# Questions and answers on a nanobody against adenine phosphoribosyltransferase

What surface does the binder cover? The target is adenine phosphoribosyltransferase, an enzyme that recycles adenine into AMP. The patch is strongly charged. A helix offers the acids E132 and E135 and the base K136, and a strand adds R113. Around them run loops: K109 to G111, the small and greasy stretch G138 to A142, and D161, Y162 and D163.

Target: MNLKDYIATIENYPKEGITFRDISPLMADGNAYSYAVREIVQYATDKKIDMIVGPEARGFIVGCPVAFELGIGFAPVRKPGKLPREVISADYEKEYGVDTLTMHADAIKPGQRVLIVDDLLATGGTVKATIEMIEKLGGVVAGCAFLVELDELNGREKIGDYDYKVLMHY

The binder is a nanobody of 118 residues, numbered sequentially along the chain shown.

Starting design: QVQLQESGGGLVQAGGSLRLSCAGSGRIPSSYRMAWFRQAPGKEREFVSSIRWSDGSTVYRDSVKGRFTIARDNAANAVYLQMNSLKPEDTAVYYCAAINLKTGDLYWGQGTQVTVSS

Co-folded model of the target and the binder:
């Protein structure tokens, strides 16, 4: 299956100079969506994953089916103020300042093996902040999985020594 | 496989300092993260600090940030934890850990006791 056939490309969205890679056609096609999820499940199979972690919103859409198929839990990463109860946070730099991500302080037990799942690897800020939070909770990042990587943004540098899988490159 | 040996634990008064050491049995590969965890009686083991072997970047549990410093010595194949301004709440068995970032495999030392008296 060629998953790129299910990605819409929208120039100058949300603003001029941005090429947006829309995964909505992939999600809407049951065969393409199932195929993408199963590719990530296959990647995870020999890693003894205890928990899937995915950032809002599209990391939930990809990560939750993976967690379901593996028969394991899912822990969300969200912007500040979106999760009730105690959270931990990590900051990351973006072009015009610093953004913050949070996850529940009790989401990961020490020594648990975690797979991070998201739809897009762009600059790598989100995955780097997510790794930091998991490690602060004592978890071990055993891999990262993405539908799409935007090669020109060099997000893989933020991943560095960790293992990762990407289904599509642009 | 990396074998780990901790040392430097002991009894210290609140406000004091202690330096933990962890020696690896062989050369630590660059794809590893070295870490300290601790476990107080009746509690779960918790993360304290880590250092990436390749570039020396560090992560700290928020409750120890500013008081504890993790450092590596590539030549001695060792990692250290300098613990300053110690509190009774820091009393625990401290474990060295090695994490292979490529596989997620986690290796533990046997631990060293730190006791902070009030």
């Amino acid at each position: 299956m060629n998953l790129k056939d299910y990605i819409a490309t929208i120039e100058n969205y949300p603003k001029e100079g941005i090429t947006f890679r829309d995964i909505s056609p992939l999600m809407a096609d049951g065969n393409a969506y199932s195929y993408a999820v199963r590719e990530i499940v296959q990647y995870a199979t020999d890693k003894k994953i205890d928990m899937i972690v995915g950032p809002e919103a599209r990391g939930f859409i990809v990560g939750c089916p993976v967690a379901f198929e593996l028969g394991i839990g899912f822990a969300p990463v969200r912007k500040p103020g979106k999760l009730p109860r105690e959270v931990i946070s990590a900051d990351y730099e973006k072009e015009y300042g610093v953004d913050t991500l949070t996850m529940h302080a009790d989401a990961i037990k020490p020594g648990q093996r975690v797979l991070i799942v998201d739809d897009l690897l762009a600059t790598g800020g989100t995955v780097k902040a997510t790794i930091e939070m998991i490690e602060k909770l004592g978890g071990v990042v055993a891999g990262c999985a993405f539908l799409v990587e935007l090669d020109e943004l060099n997000g893989r540098e933020k991943i560095g020594d960790y293992d990762y899988k990407v289904l599509m490159h642009y | 496989q990396v074998q780990l040996q901790e040392s430097g634990g002991g009894l210290v008064q609140a406000g004091g300092s202690l330096r933990l050491s962890c020696a690896g049995s062989g050369r630590i590969p660059s794809s590893y993260r070295m870490a300290w965890f601790r476990q107080a009686p009746g509690k779960e083991r918790e993360f304290v600090s880590s250092i990436r072997w390749s570039d020396g970047s560090t992560v700290y549990r928020d409750s120890v940030k500013g008081r504890f410093t993790i450092a590596r010595d590539n030549a001695a194949n060792a990692v250290y934890l300098q613990m300053n301004s110690l509190k009774p709440e820091d009393t625990a068995v401290y474990y060295c850990a090695a994490i292979n970032l490529k596989t997620g495999d986690l290796y533990w030392g046997q631990g060293t006791q730190v006791t902070v008296s009030s």

How does it sit there at the start? In the model, the binder's R33 pairs with the target's E135, D62 with K136, E44 with K109 and D105 with R113, while L101 lies against D161 and Y162.

How are outcomes judged? Structures and binding verdicts alike are computed, the verdicts from how well predicted interfaces score, and nothing here is measured. Each mutant is compared with the running best, which at first is the starting design.

## 1. Is binding to the target preserved, improved or reduced following S to N at position 31?

Preserved, by prediction: the mutant ranks about level, and the running best stays as it was. S31, in CDR1, only grazes the target's D161, whereas N31 rests against it. The binder's K102 also gains a salt bridge with D163, but F47 loses its contact with G138. The gains and the loss may roughly cancel.

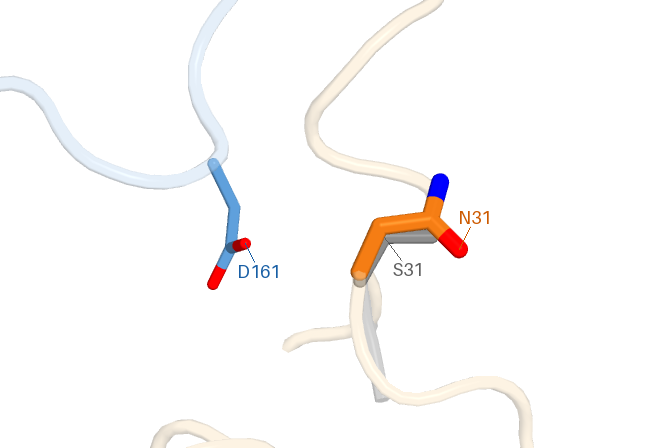
S to N at position 31, with the old side chain in gray, the new one in orange and the target's D161 in blue. The close-ups each come from a single predicted structure, whose polar contacts are dashed; the text follows the consensus of the predictions, so the two can differ.

## 2. Does S to R at position 50 make this binder a better binder?

No, a far worse one is predicted, and the mutation is dropped. S50 is a small CDR2 residue lying just within reach of the target's E135. With R50 the model finds no dependable placement, so there are no new contacts to read. Arginine's charge should suit an acid, so its size is the likelier problem.

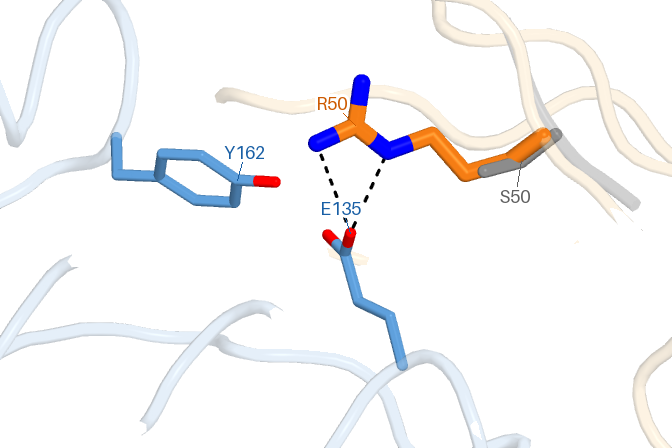
S to R at position 50, with the target's E135 and Y162.

## 3. Would S to N at position 31 plus G to A at position 104 tighten or loosen the grip on the target?

Tighten it, according to the prediction, and this mutant becomes the running best. N31 again leans on the target's D161. In CDR3, A104 keeps the backbone hydrogen bond that G104 makes to R113 and adds contact with A142. S54 loses its hydrogen bond to D161, and D105 its salt bridge with R113. Since N31 alone ranks about level, A104 probably matters here, perhaps because its small methyl group suits a greasy spot.

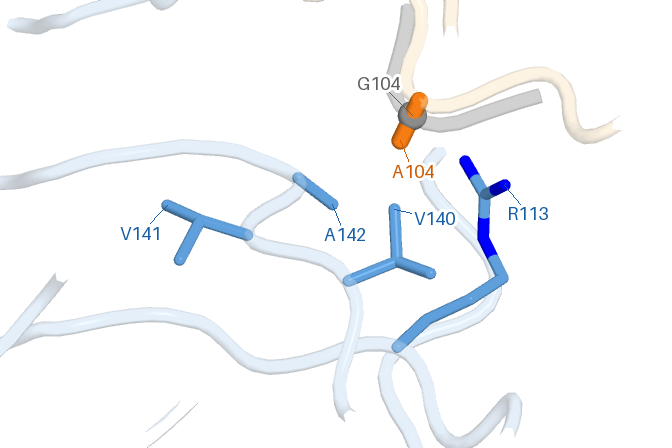
G to A at position 104, with the target's R113, V140, V141 and A142.

## 4. Do R to I at position 52 and I to F at position 99 strengthen or weaken the complex with the target?

They weaken it badly, the model suggests, and neither is kept. R52, in CDR2, sits at the edge of the target's D161 and Y162; I52 reaches only the fringe of Y162. In CDR3, F99 gains contact with V140 that I99 hardly has. One plausible cost is the positive charge lost near D161, but the two mutations come together and cannot be judged apart.

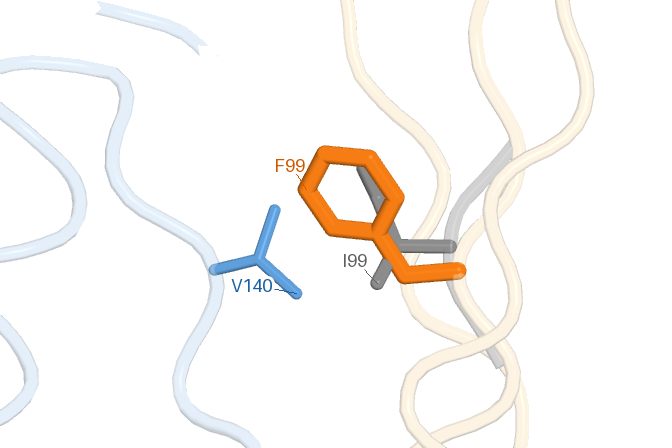
I to F at position 99, with the target's V140.

## 5. Are T to N at position 103 and L to F at position 106 tolerated without loss of affinity?

No, a large loss of affinity is predicted, and the running best stands. Both residues are in CDR3. N103 keeps the backbone hydrogen bond to the target's R113, and F106 presses on V140, which L106 only brushes. The listed contacts therefore do not explain the fall. A bulky aromatic ring may fit poorly, but the pair does not show which mutation is to blame.

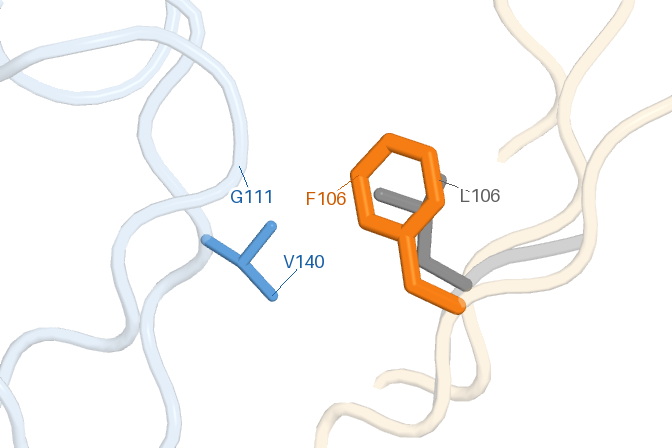
L to F at position 106, with the target's G111 and V140.

## 6. Is binding to the target preserved, improved or reduced following R to P at position 33?

Reduced, and by a wide margin, in the prediction; R33 stays. This CDR1 arginine lies along the target's E135 and forms a salt bridge with it. P33 has no lasting contact with the target. Other binder residues pick up contacts, including a salt bridge from D105 to R113, yet they do not make up the difference. The likely reason is simple: proline has no charge to offer E135.

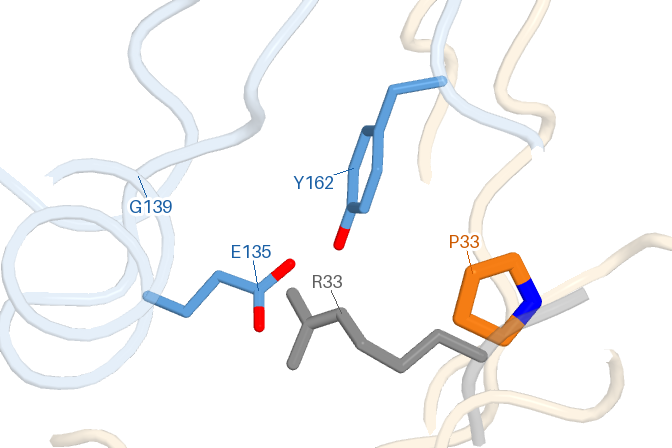
R to P at position 33, with the target's E135, G139 and Y162.

## 7. Does V to A at position 59 make this binder a better binder?

Yes, a better one is predicted, and A59 is carried forward. The contacts do not explain why. V59, in CDR2, rests on the target's K136, while the shorter A59 has no steady contact at all. The mutation removes a touch and still ranks higher, a reminder that a list of contacts is not a full account of binding.

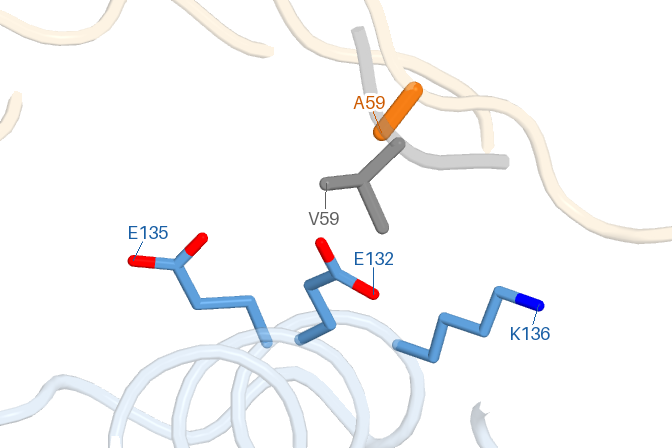
V to A at position 59, with the target's E132, E135 and K136.

## 8. Would A to L at position 59 plus L to N at position 101 tighten or loosen the grip on the target?

Tighten it, the model predicts, and both mutations enter the running best. L59 now lies across the target's E132, E135 and K136, where A59 reaches nothing. In CDR3, N101 still covers D161 and Y162, as L101 does, and adds a hydrogen bond to D161. The binder's A104 also gains contact with V140. A polar side chain plausibly suits an acid better than leucine, though the gain belongs to the pair.

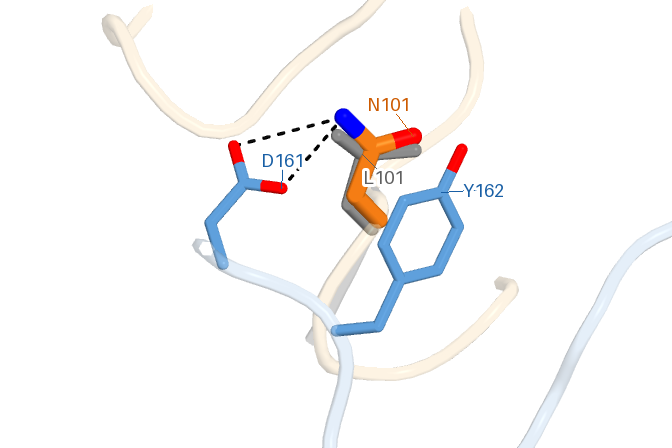
L to N at position 101, with the target's D161 and Y162.

## 9. Do N to K at position 31 and T to A at position 103 strengthen or weaken the complex with the target?

They weaken it, by prediction, and both are set aside. K31 still rests on the target's D161, and A103 keeps its backbone hydrogen bond to R113. The one recorded loss is A104's contact with V140. That may contribute, but the contacts leave most of the result open, and the two mutations are not separated.

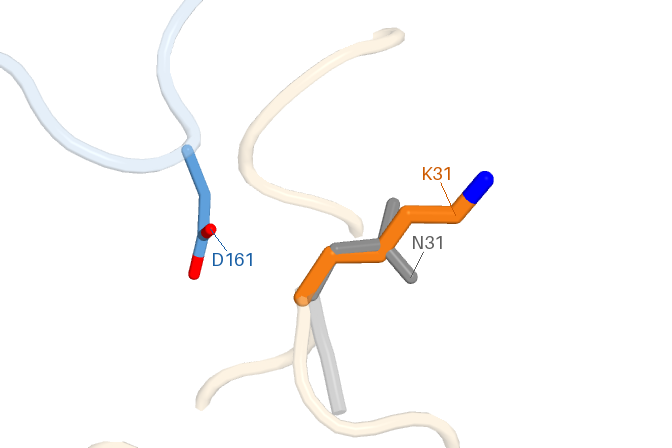
N to K at position 31, with the target's D161.

## 10. Are R to T at position 33 and L to R at position 106 tolerated without loss of affinity?

No, affinity is expected to drop sharply, and the running best is unchanged. The model has no trustworthy placement for this mutant, so its new contacts cannot be described. What is given up is clearer: T33 cannot replace the charge with which R33 holds the target's E135. R106 also puts a charge where L106 skirts G111 and V140, and either change could do harm.

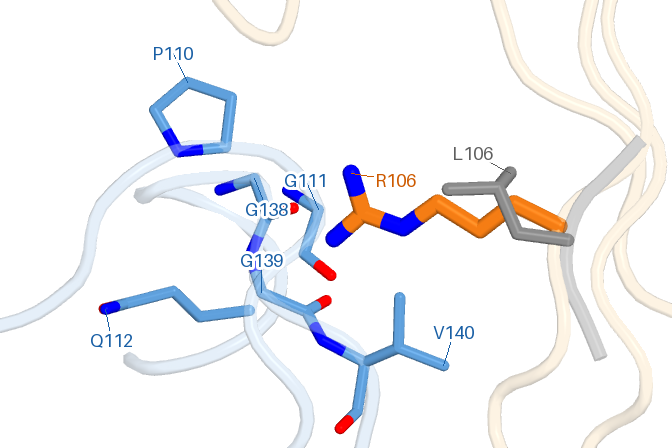
L to R at position 106, laid onto the earlier design's pose, with the target's P110, G111, Q112, G138, G139 and V140.

## 11. Is binding to the target preserved, improved or reduced following R to Y at position 33 and T to D at position 103?

Reduced, again by a large predicted margin, and neither mutation is adopted. Here too the pose is unreliable. Y33 is large and aromatic but lacks the positive charge that R33 gives the target's E135, which probably counts against it. D103 changes a residue whose backbone bonds to R113, and its share of the damage is unknown.

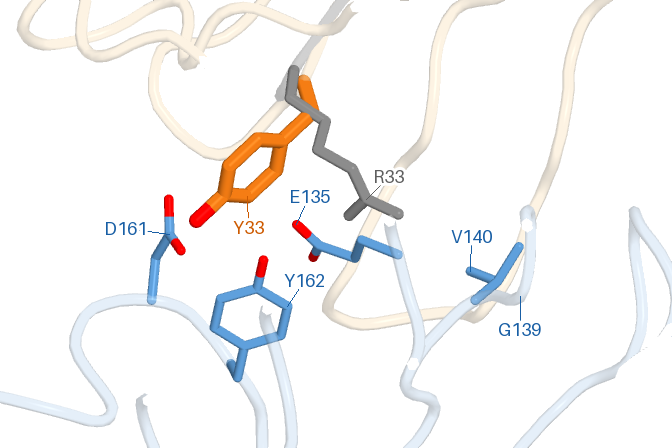
R to Y at position 33, laid onto the earlier design's pose, with the target's E135, G139, V140, D161 and Y162.

## 12. Does T to L at position 103 make this binder a better binder?

No, a worse one is predicted, so T103 remains. This mutation stands alone, which makes it useful. L103 keeps the backbone hydrogen bond to the target's R113, and no other contact is seen to change. The bond is therefore not enough by itself, and the contacts do not say what else threonine provides.

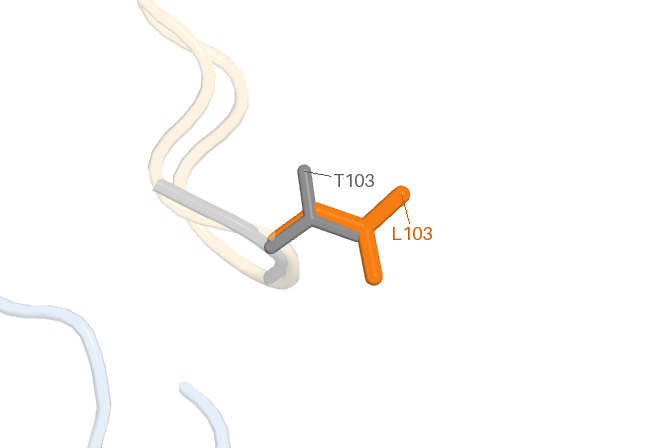
T to L at position 103, where no target residue is close enough to be drawn.

## 13. Would N to Y at position 101 tighten or loosen the grip on the target?

Loosen it greatly, in the prediction, and N101 is retained. Y101 still lies against the target's D161 and Y162 but loses the hydrogen bond to D161. Elsewhere, N31 comes away from D161 and E44 loses its salt bridge with K109. Tyrosine's bulk may disturb its surroundings, since contacts vanish beyond the mutated position.

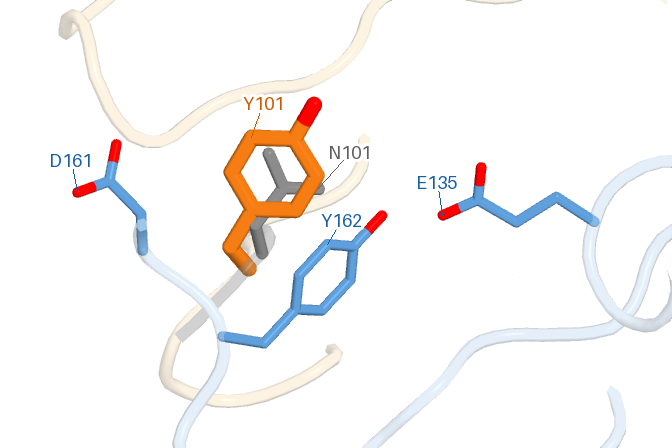
N to Y at position 101, with the target's E135, D161 and Y162.

## 14. Do L to G at position 59 and A to I at position 104 strengthen or weaken the complex with the target?

They weaken it severely, the model indicates, and the running best holds. No reliable pose emerges. G59 has no side chain to cover the target's E132, E135 and K136 as L59 does. I104 is much bulkier than the A104 that nestles by V140 and A142, and may be too large there. The blame cannot be divided between them.

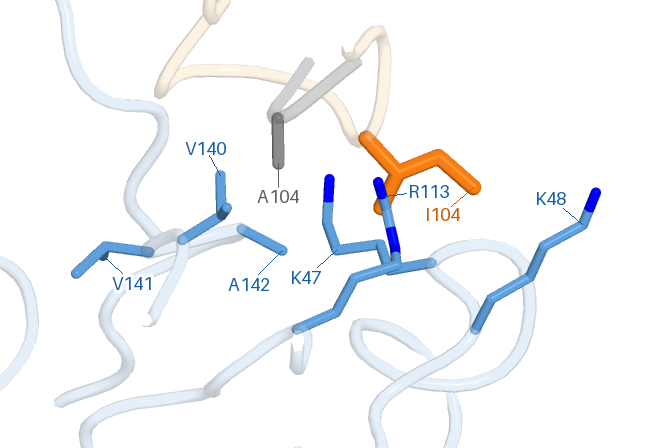
A to I at position 104, laid onto the earlier design's pose, with the target's K47, K48, R113, V140, V141 and A142.

## 15. Is L to E at position 59 tolerated without loss of affinity?

No, some affinity is predicted to be lost, and L59 stays. E59 does form a salt bridge with the target's K136, but the binder's D62 loses the one it had with that same lysine. E59 also brings a negative charge close to E132, and this repulsion is a likely cost.

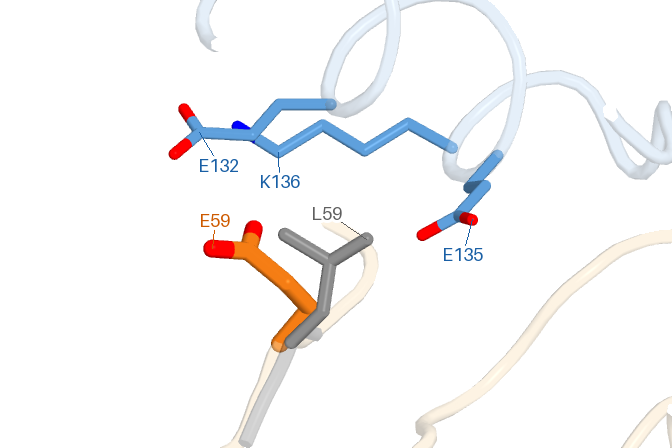
L to E at position 59, with the target's E132, E135 and K136.

## 16. Is binding to the target preserved, improved or reduced following S to L at position 30?

Preserved, as far as the prediction can tell, and the running best is kept. S30, in CDR1, lies at the margin of the target's D161, and L30 does the same. With so little contact before or after, a greasy side chain probably has little to gain or spoil.

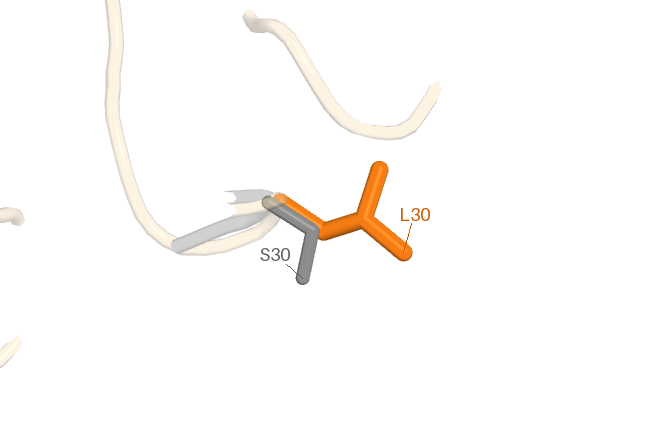
S to L at position 30, where no target residue is close enough to be drawn.

## 17. Does L to H at position 59 make this binder a better binder?

No, a far worse one is predicted, and the mutation is not kept. L59 spreads over the target's E132, E135 and K136, while H59 only skims E132. The loss of leucine's greasy contact is the plainest reading.

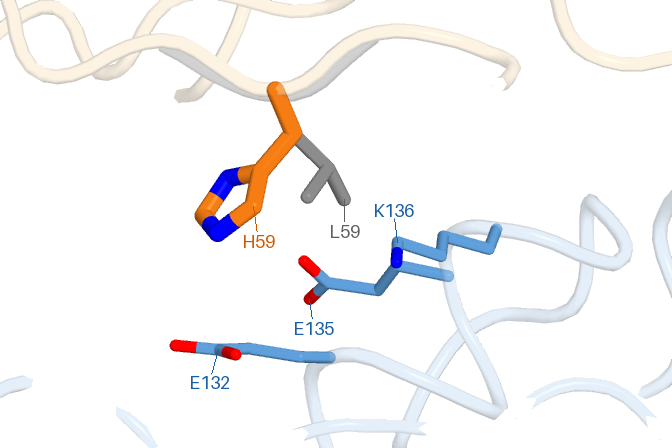
L to H at position 59, with the target's E132, E135 and K136.

## Which design ends up best, and what does this target want?

The mutant from question 8 is the overall best, predicted to bind far better than the start. It carries N31, L59, N101 and A104.

Final design: QVQLQESGGGLVQAGGSLRLSCAGSGRIPSNYRMAWFRQAPGKEREFVSSIRWSDGSTLYRDSVKGRFTIARDNAANAVYLQMNSLKPEDTAVYYCAAINNKTADLYWGQGTQVTVSS

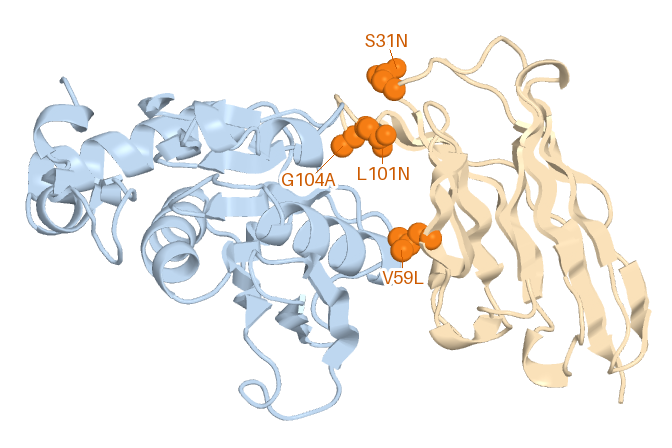
The whole final complex, with the target in pale blue, the binder in pale orange and the side chains that differ from the start as orange spheres.

The predictions favor a binder that answers this surface's charges. Position 33 wants arginine for the target's E135: proline fails alone, and threonine and tyrosine fail in company. D62 and E44 serve K136 and K109, and K102 serves D163. R52 meets D161 and Y162 in the final model, though its only replacement was tested alongside another.

Position 101 favors a modest polar side chain that bonds to D161, not tyrosine. Position 59 favors leucine across E132, E135 and K136 over glutamate or histidine, although the gain from valine to alanine warns against a simple rule that more contact is better. Position 104 suits alanine, and isoleucine may be too big. T103 is best left alone, since leucine there costs binding even with the backbone bond to R113 intact. L106 also looks worth keeping, but both of its replacements came with other mutations.

What should be avoided? Arginine at position 50, and added negative charge near E132. Positions 30 and 31 look more forgiving: leucine at 30 and asparagine at 31 each rank about level when tried alone.